# Side-chain substitutions in a minibinder against acetyl-CoA acetyltransferase

The target was acetyl-CoA acetyltransferase, or possibly one domain of it, and the binder was a helical miniprotein of 92 residues.

Target sequence: MATSVTGDLKDHKDRNKQGVTLHNMPVYPKEVLADAKSSLNIRPESGKRFGALVTASGYSTPVLYQAAGDAPTSPWIAVTKAGTDIIPA

Starting binder: SNPMPGVSYAEVNRIGEEAAREYGGDYAAYLANLVKKASPEIQAYFKEMSRERVAEIEAYLKENAGSKDKDIQAIMAQAREMKALQQKFINQ

Modelled complex:
């Protein structure tokens, strides 16, 4: 569980001007969503839970995702057809 | 703490993951069908989670209402779609 101050990812983003999205739908590179070992996919570190909303960058237009569960490998389901669901591995 | 009495997080995750295995289909429809077959406590939990999502979306839309940033506008459009889906789920 050692959720250190890795809320640091959120804290660092809160100190950043990009923080408009940090309160409700934080922005992560799509590769972070795809990595089951990333802090985003580790519930004690990120708060990942069923229905959690995040935005993925790395596309021509950002894509909103929702989590299908709280496990590291629980899929991220794209909200629109513009995105493909991401299965962390 | 547990947000609702009698709710198994393992069961919530099983339901979400089962709906997600219908990848390429209508996740919201598959999820709704599974939730209708679940216990009243699980159904209430999914409705409460949907209310949380609506509240998060409404806060985001309010915070960004005047934005001219095209990326933010795209996220807002997707958030409105998500809100509509969640509201239908809450009302069923």
């Amino acid at each position: 569980m050692a959720t250190s101050v890795t809320g640091d990812l959120k804290d660092h983003k809160d100190r950043n001007k990009q923080g408009v999205t940090l309160h409700n739908m934080p922005v992560y590179p799509k590769e972070v969503l795809a990595d089951a070992k990333s802090s985003l996919n580790i519930r004690p570190e990120s708060g990942k839970r069923f229905g959690a909303l995040v935005t993925a960058s790395g596309y021509s237009t950002p894509v909103l995702y929702q989590a299908a569960g709280d496990a590291p490998t629980s899929p991220w389901i794209a909200v629109t057809k513009a995105g493909t669901d991401i299965i962390p591995a | 703490s547990n947000p609702m009495p009698g709710v198994s997080y393992a069961e919530v995750n099983r339901i979400g993951e089962e709906a997600a295995r219908e990848y390429g289909g209508d996740y919201a429809a598959y999820l709704a069908n599974l939730v209708k077959k679940a216990s009243p406590e699980i159904q209430a939990y999914f409705k409460e989670m949907s209310r949380e999502r609506v509240a998060e979306i409404e806060a985001y839309l309010k915070e960004n209402a005047g934005s001219k940033d095209k990326d933010i506008q795209a996220i807002m459009a997707q958030a409105r779609e998500m809100k509509a889906l969640q509201q239908k789920f809450i009302n069923q």

The site comprised target strands bearing Leu53, Leu64 and Gln66, together with loops bearing Phe50, Asp70, Pro75 and Val79. All structures and binding outcomes here were computed by a prediction model, and none was measured in an assay. Each round compared one substitution in the binder with the parent, the best design up to that point.

## The rim of the interface

Round 1 tested A20N: probably a much worse binder, by prediction. Ala20, in helix 1, had rested against the target's Pro75, and the variant could not be placed with confidence. A larger, polar amide may fit poorly against the nonpolar proline ring.

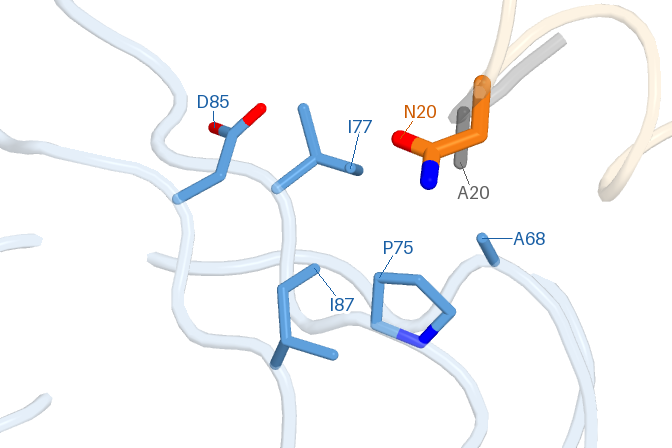
A20N laid onto the parent's pose near target Pro75 and Ile77, with the old side chain in gray, the new one in orange and target residues in blue. Throughout, dashed lines are the polar contacts of just the one model drawn; the text goes by what most predictions agree on, which may be fewer bonds.

In round 2, the binder with E81R was expected to bind far less avidly than the parent. Glu81, in helix 4, had only grazed the target's Val79 and Thr80, and no reliable complex emerged with arginine. Such light contact did not explain the result, although the reversal of charge may have mattered.

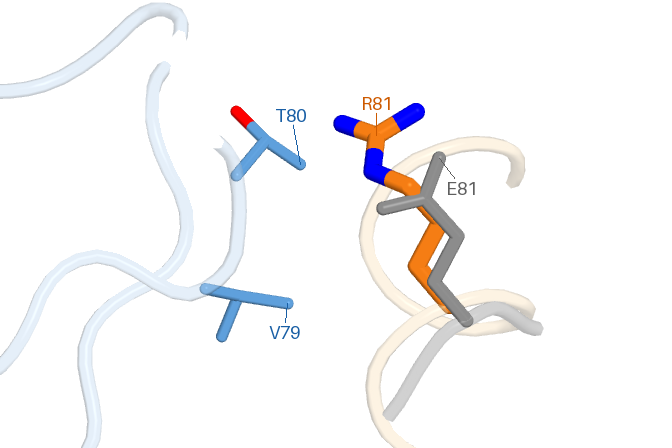
E81R laid onto the parent's pose beside target Val79 and Thr80.

With Y60A in round 3, the predicted association seemed to deteriorate sharply. Tyr60, in helix 3, had lain against the target's Asn24 and Met25, and the alanine variant had no well-defined binding mode. A methyl group presumably could not cover the surface that the ring had buried.

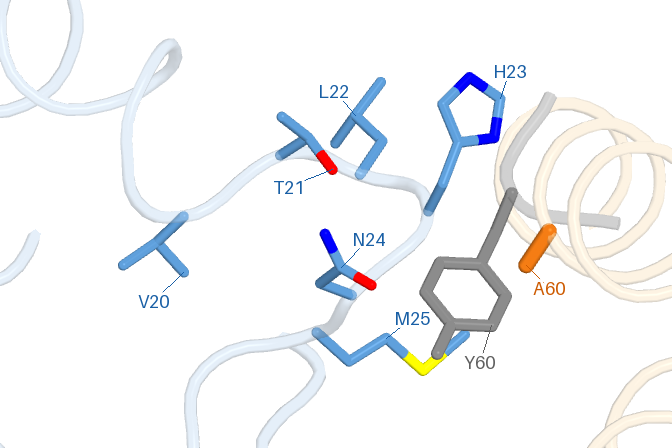
Y60A with the target segment from Val20 to Met25.

## Helix 1 and the target loops

In round 4, G16P appeared to compromise predicted binding severely. Gly16 had sat just within reach of the target's Phe50 and Ala68, and the variant's position was uncertain. Proline adds bulk and lacks the backbone NH that a helix needs, so it may have crowded the target or distorted helix 1.

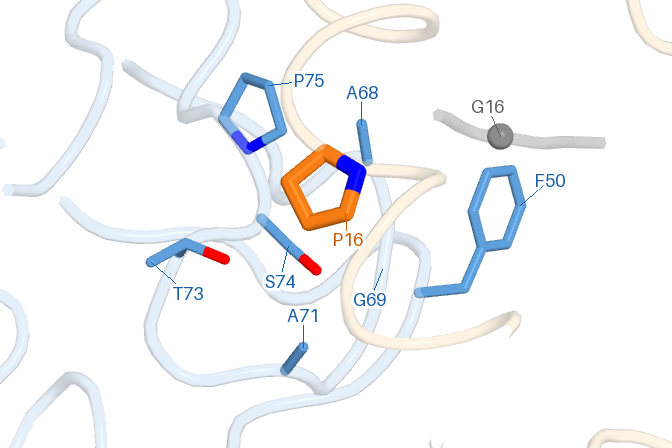
G16P laid onto the parent's pose near target Phe50, Ala68 and Gly69.

Round 5 introduced N13K, predicted to be a much poorer binder. Asn13 had packed against the target's Gly69 and hydrogen-bonded to both the backbone and side chain of Asp70. Lysine gave no dependable pose despite the nearby acid, suggesting that the short amide's geometry mattered more than complementary charge.

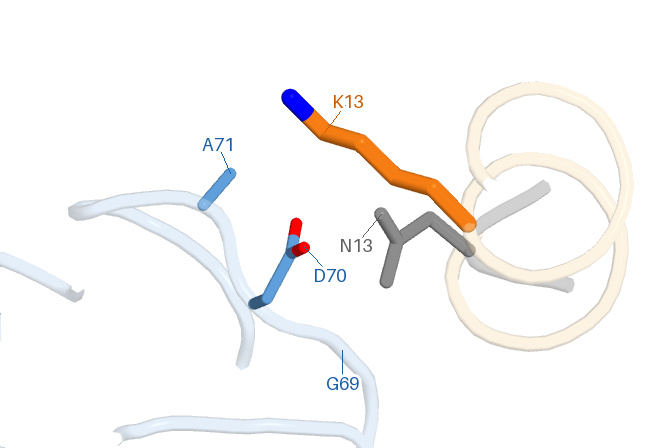
N13K laid onto the parent's pose beside target Gly69, Asp70 and Ala71.

## Helix 4 and the target strands

The binder with E81K, in round 6, was expected to bind much less avidly than the parent. Lysine replaced a glutamate that only brushed the target's Val79 and Thr80, and the model could not settle on a complex. Together with the arginine result, this suggested that positive charge was unwelcome here, though the contacts did not show why.

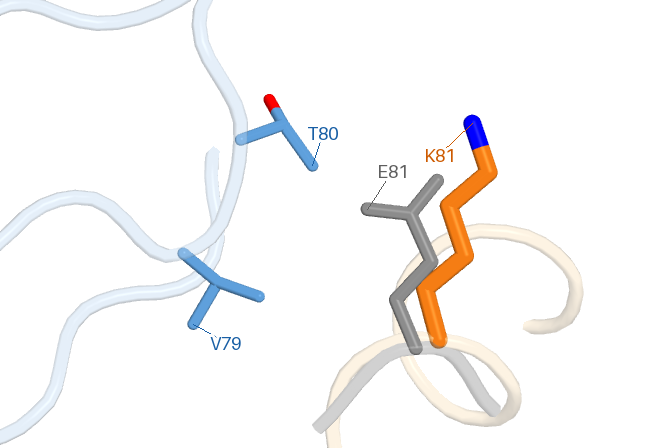
E81K laid onto the parent's pose next to target Val79 and Thr80.

With Q78Y in round 7, the modelled association seemed to weaken greatly. Gln78 had hydrogen-bonded to the backbone of the target's Pro62 and Leu64 while packing against Leu64 and Thr80. The variant lacked a credible pose, plausibly because a rigid ring cannot reproduce an amide's paired donor and acceptor.

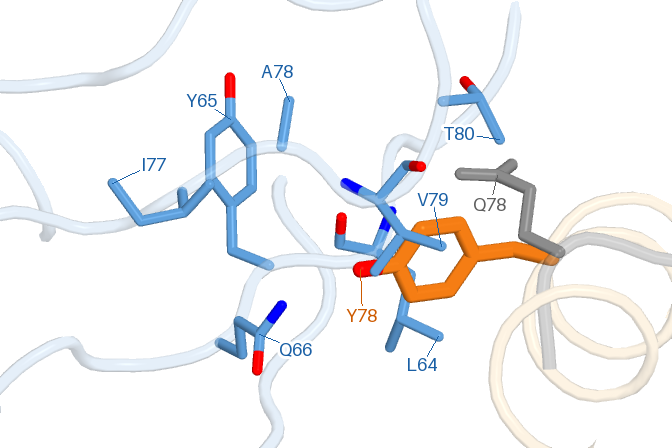
Q78Y laid onto the parent's pose near target Leu64, Gln66 and Thr80.

## The Asp70 loop and Phe50

In round 8, N13E appeared to impair predicted binding badly. The binder's Asn13 amide had engaged the target's Gly69 and Asp70, whereas glutamate left the placement unresolved. A carboxylate cannot donate hydrogen bonds and may have repelled Asp70. Since lysine had also fared poorly, the position seemed to favor a compact, neutral side chain.

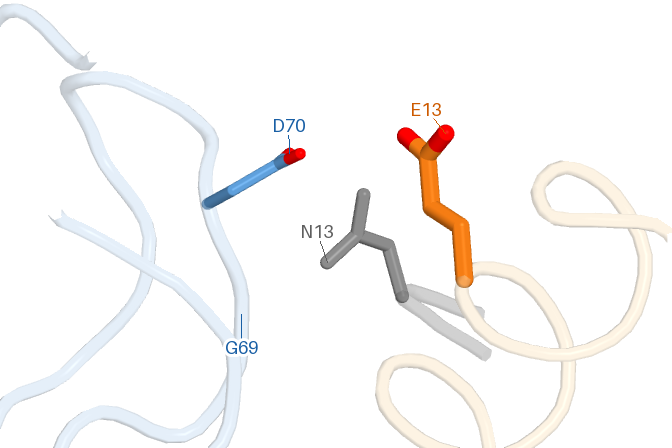
N13E laid onto the parent's pose beside target Gly69 and Asp70.

Round 9 tested M49F: probably a worse binder, according to the model. Met49, in helix 3, had packed against the target's Phe50, and phenylalanine kept that contact while also reaching Gly51. Binder Gln78 gained contact with target Val63, but binder Tyr27 lost its packing on Gln66, and binder Glu52 lost its salt bridge to Arg49. The stiffer ring may have disturbed the fit elsewhere.

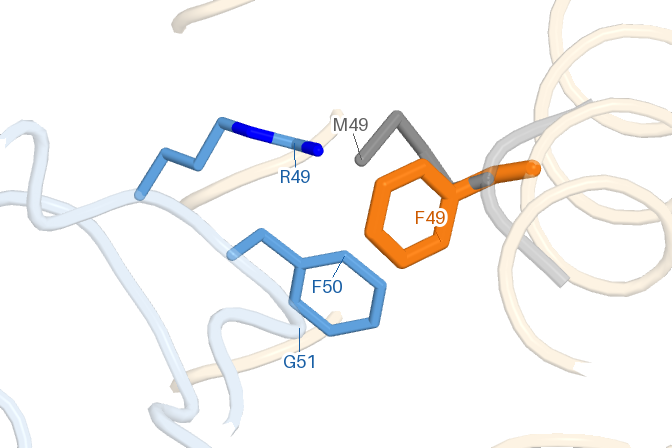
M49F with target Arg49, Phe50 and Gly51.

## The Ser74 and Thr61 loops

In round 10, the binder with E17K was expected to bind far less avidly than the parent. Glu17, in helix 1, had lain against the target's Ser74 and hydrogen-bonded to it, and the lysine variant could not be docked reliably. The serine hydroxyl may need an acceptor opposite it, which lysine's side chain cannot supply.

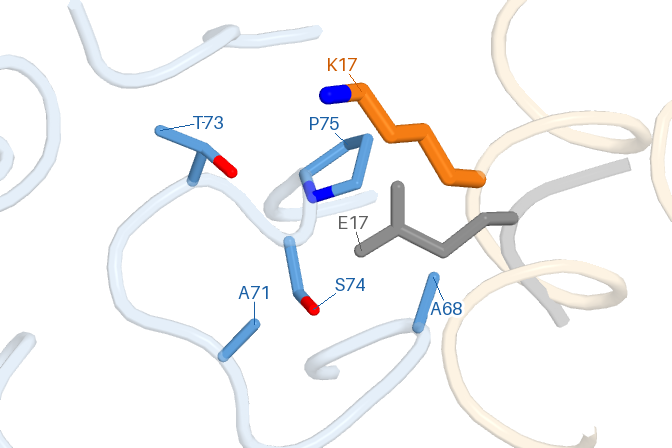
E17K near target Thr73, Ser74 and Pro75.

With A74L in round 11, the computed association seemed to fall off steeply. The binder's Ala74, in helix 4, had made only glancing contact with the target's Thr61, and leucine yielded no convincing arrangement. There may have been too little room for a larger, branched side chain.

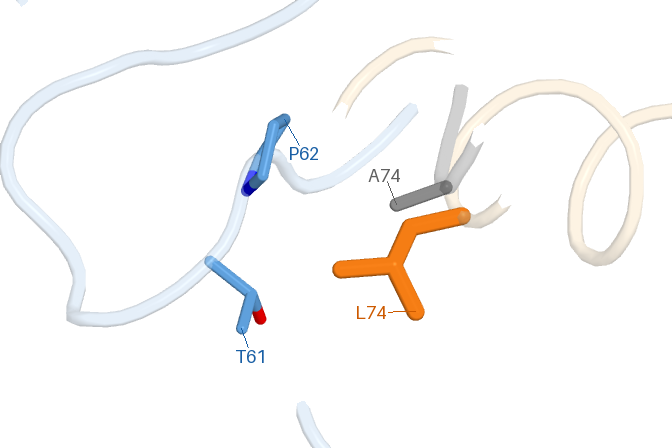
A74L with target Thr61 and Pro62.

In round 12, E17D appeared to boost predicted binding, and the variant became the parent. Like glutamate, Asp17 packed against and hydrogen-bonded to the target's Ser74, but it also bonded to the backbone of Gly69. The pose shifted: binder Asn13 now packed on Asp70, Tyr27 traded contact with Ala68 for a hydrogen bond to Gln66, and Leu34 replaced Leu31 against Phe50. The salt bridge from binder Glu52 to target Arg49 was lost. The shorter acid may have drawn helix 1 into a better fit with the loop.

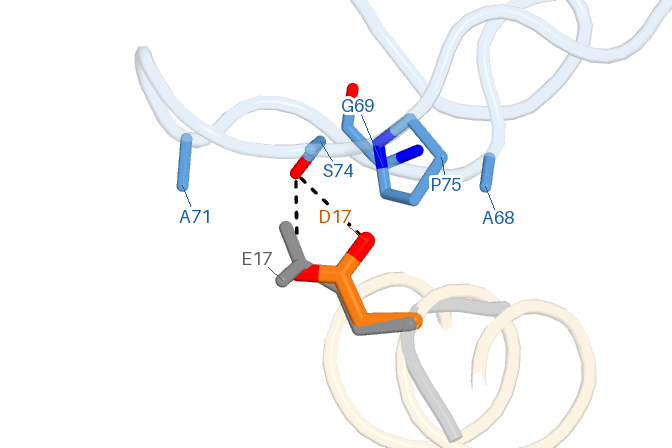
E17D near target Gly69 and Ser74, with the old binder laid onto the new pose.

## Contacts at Ala68, Val79 and His23

Round 13 introduced G16E into the Asp17 parent, probably a far worse binder by prediction. Gly16 had scarcely contacted the target's Phe50 and Ala68, and the variant's orientation was undetermined. With proline also disfavored, the light contact may have reflected a narrow gap with little space for a side chain.

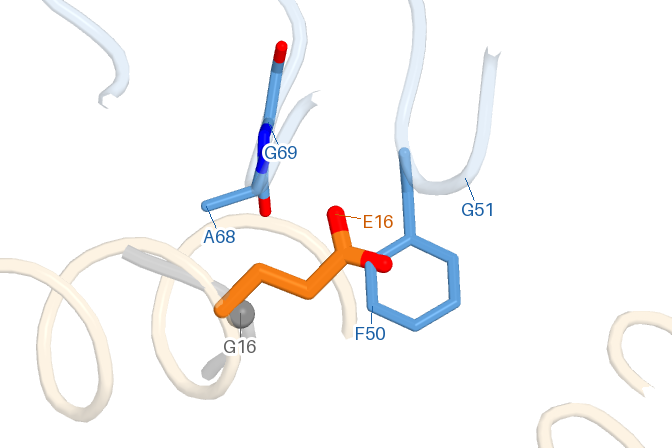
G16E laid onto the parent's pose near target Phe50, Ala68 and Gly69.

The binder with E81Y, in round 14, was expected to bind more avidly than the parent, and it was carried forward with Asp17. Glu81 by then packed against the target's Val79, and tyrosine kept the same partner, so the contacts alone did not explain the gain. A neutral ring may cover valine better than a charged group does. That would fit the arginine and lysine results, although those came from the earlier parent.

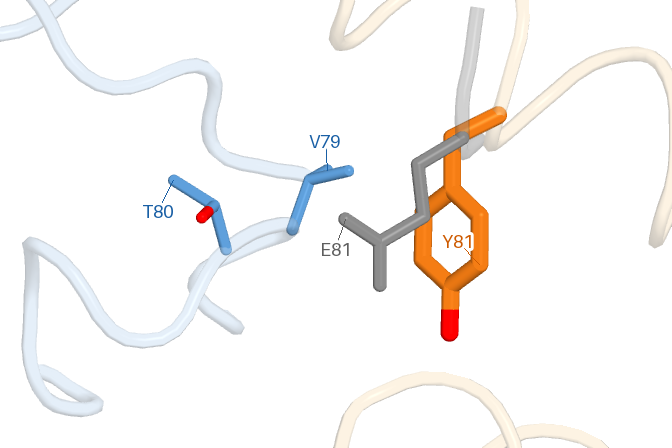
E81Y with target Val79 and Thr80.

With A59L in round 15, the predicted association seemed to deteriorate. Ala59, in helix 3, had no persistent target contact, whereas leucine reached the target's His23, and binder Ile57 gained contact with Leu53. In helix 1, however, Asp17 lost its packing on Ser74 and Arg21 lost its hydrogen bond to the Thr73 backbone. The new peripheral contact may have come at the expense of this more valuable region.

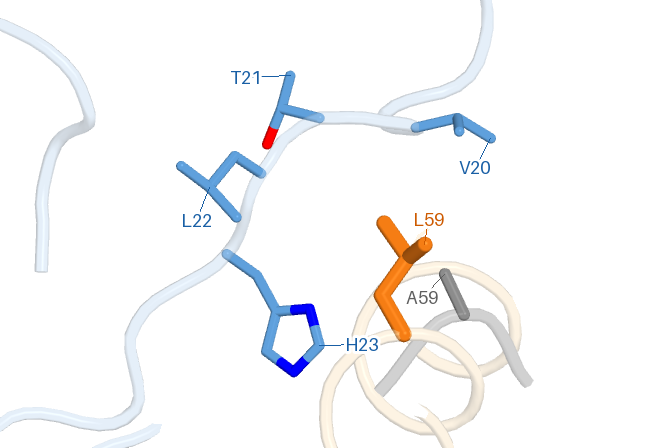
A59L with the target segment from Val20 to His23.

## The strands at Gln66 and Gly51

In round 16, Y27H appeared to compromise modelled binding heavily. Tyr27, in helix 2, had hydrogen-bonded to the target's Gln66 and packed against Gln66 and Val79. Histidine produced no trustworthy complex, perhaps because its smaller, more polar ring could not span the same distance.

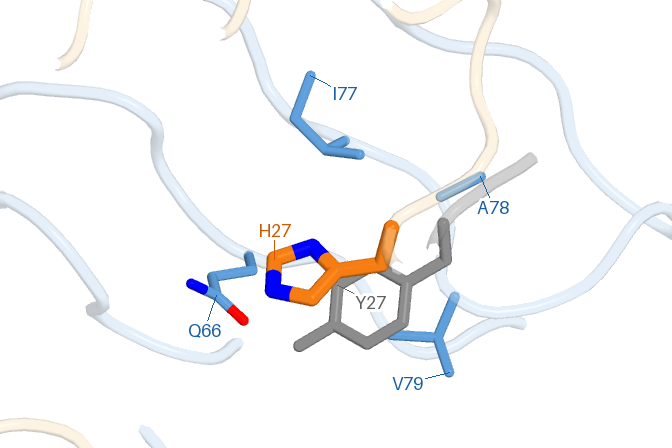
Y27H laid onto the parent's pose near target Gln66, Ile77 and Val79.

Round 17 tested Y27A, predicted to be a much weaker binder. Alanine removed the ring and hydroxyl that had met the target's Gln66 and Val79, and the binding mode was again uncertain. Both replacements pointed to a need for tyrosine's reach, without separating its packing from its hydrogen bonding.

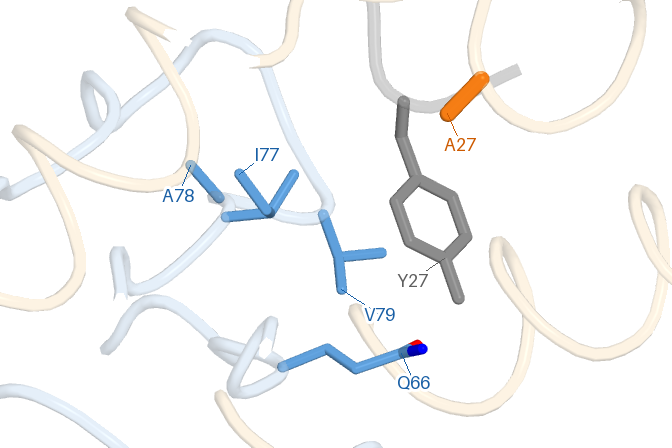
Y27A laid onto the parent's pose beside target Gln66 and Val79.

In round 18, the binder with R53N was expected to bind far less avidly than the parent. Arg53, in helix 3, had hydrogen-bonded to the backbone of the target's Gly51 and packed against Gly51 and Leu53. Asparagine instead bonded to target Arg49, and the pose moved. Binder Asn13 lost its packing on Asp70, and Arg21 lost its contacts with Thr73 and Pro75. Arginine's length probably helped to hold the binder in register.

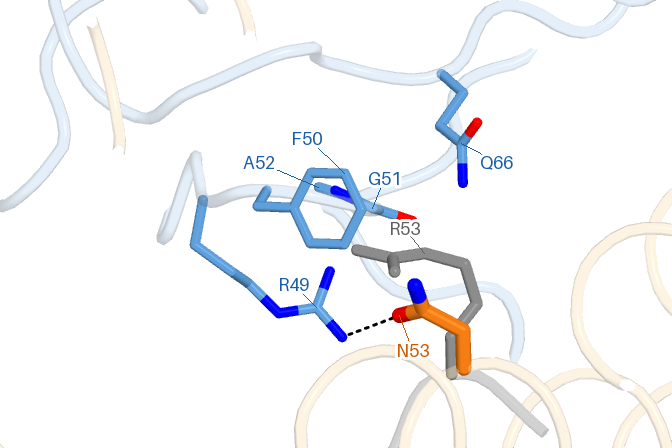
R53N near target Arg49, Phe50 and Gly51, with the old binder laid onto the new pose.

## What the target favored

The best design was E17D+E81Y, which had a confidently modelled interface and was predicted to bind far better than the starting binder.

Final binder: SNPMPGVSYAEVNRIGDEAAREYGGDYAAYLANLVKKASPEIQAYFKEMSRERVAEIEAYLKENAGSKDKDIQAIMAQARYMKALQQKFINQ

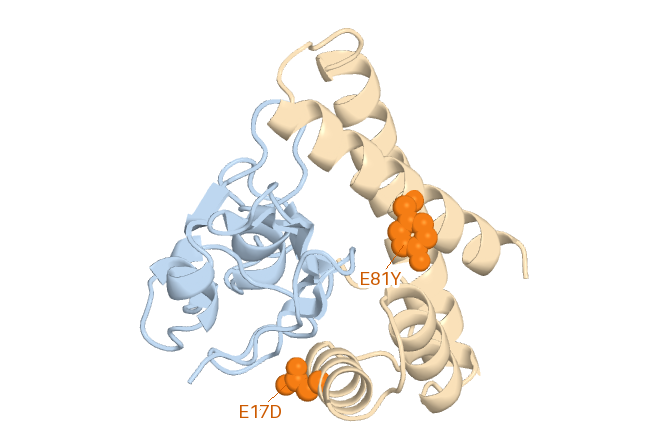
The whole final complex, with the target in pale blue, the binder in pale orange and the side chains that differ from the start as orange spheres.

The predictions favored precise polar contacts between helix 1 and the target's Gly69 to Ser74 loop, with a neutral amide at binder position 13 and a short acid at 17. They also favored Arg53 and Gln78, which bonded to the target backbone while packing against its strands. Tyrosine was preferred at binder positions 27, 60 and 81, facing target Gln66, Met25 and Val79, respectively. Binder Val12, Leu34 and Phe46 surrounded target Phe50, and Ile75 and Met82 covered the strands, but these positions were not varied.

The models favored keeping binder positions 16, 20 and 74 small. They disfavored positive charge at 17 and 81, either charge at 13, rings at 49 and 78, and shorter side chains at 27, 53 and 60. Added bulk at 49 or 59 made new contacts but weakened predicted binding, so a new contact is best judged by what it costs elsewhere in the interface.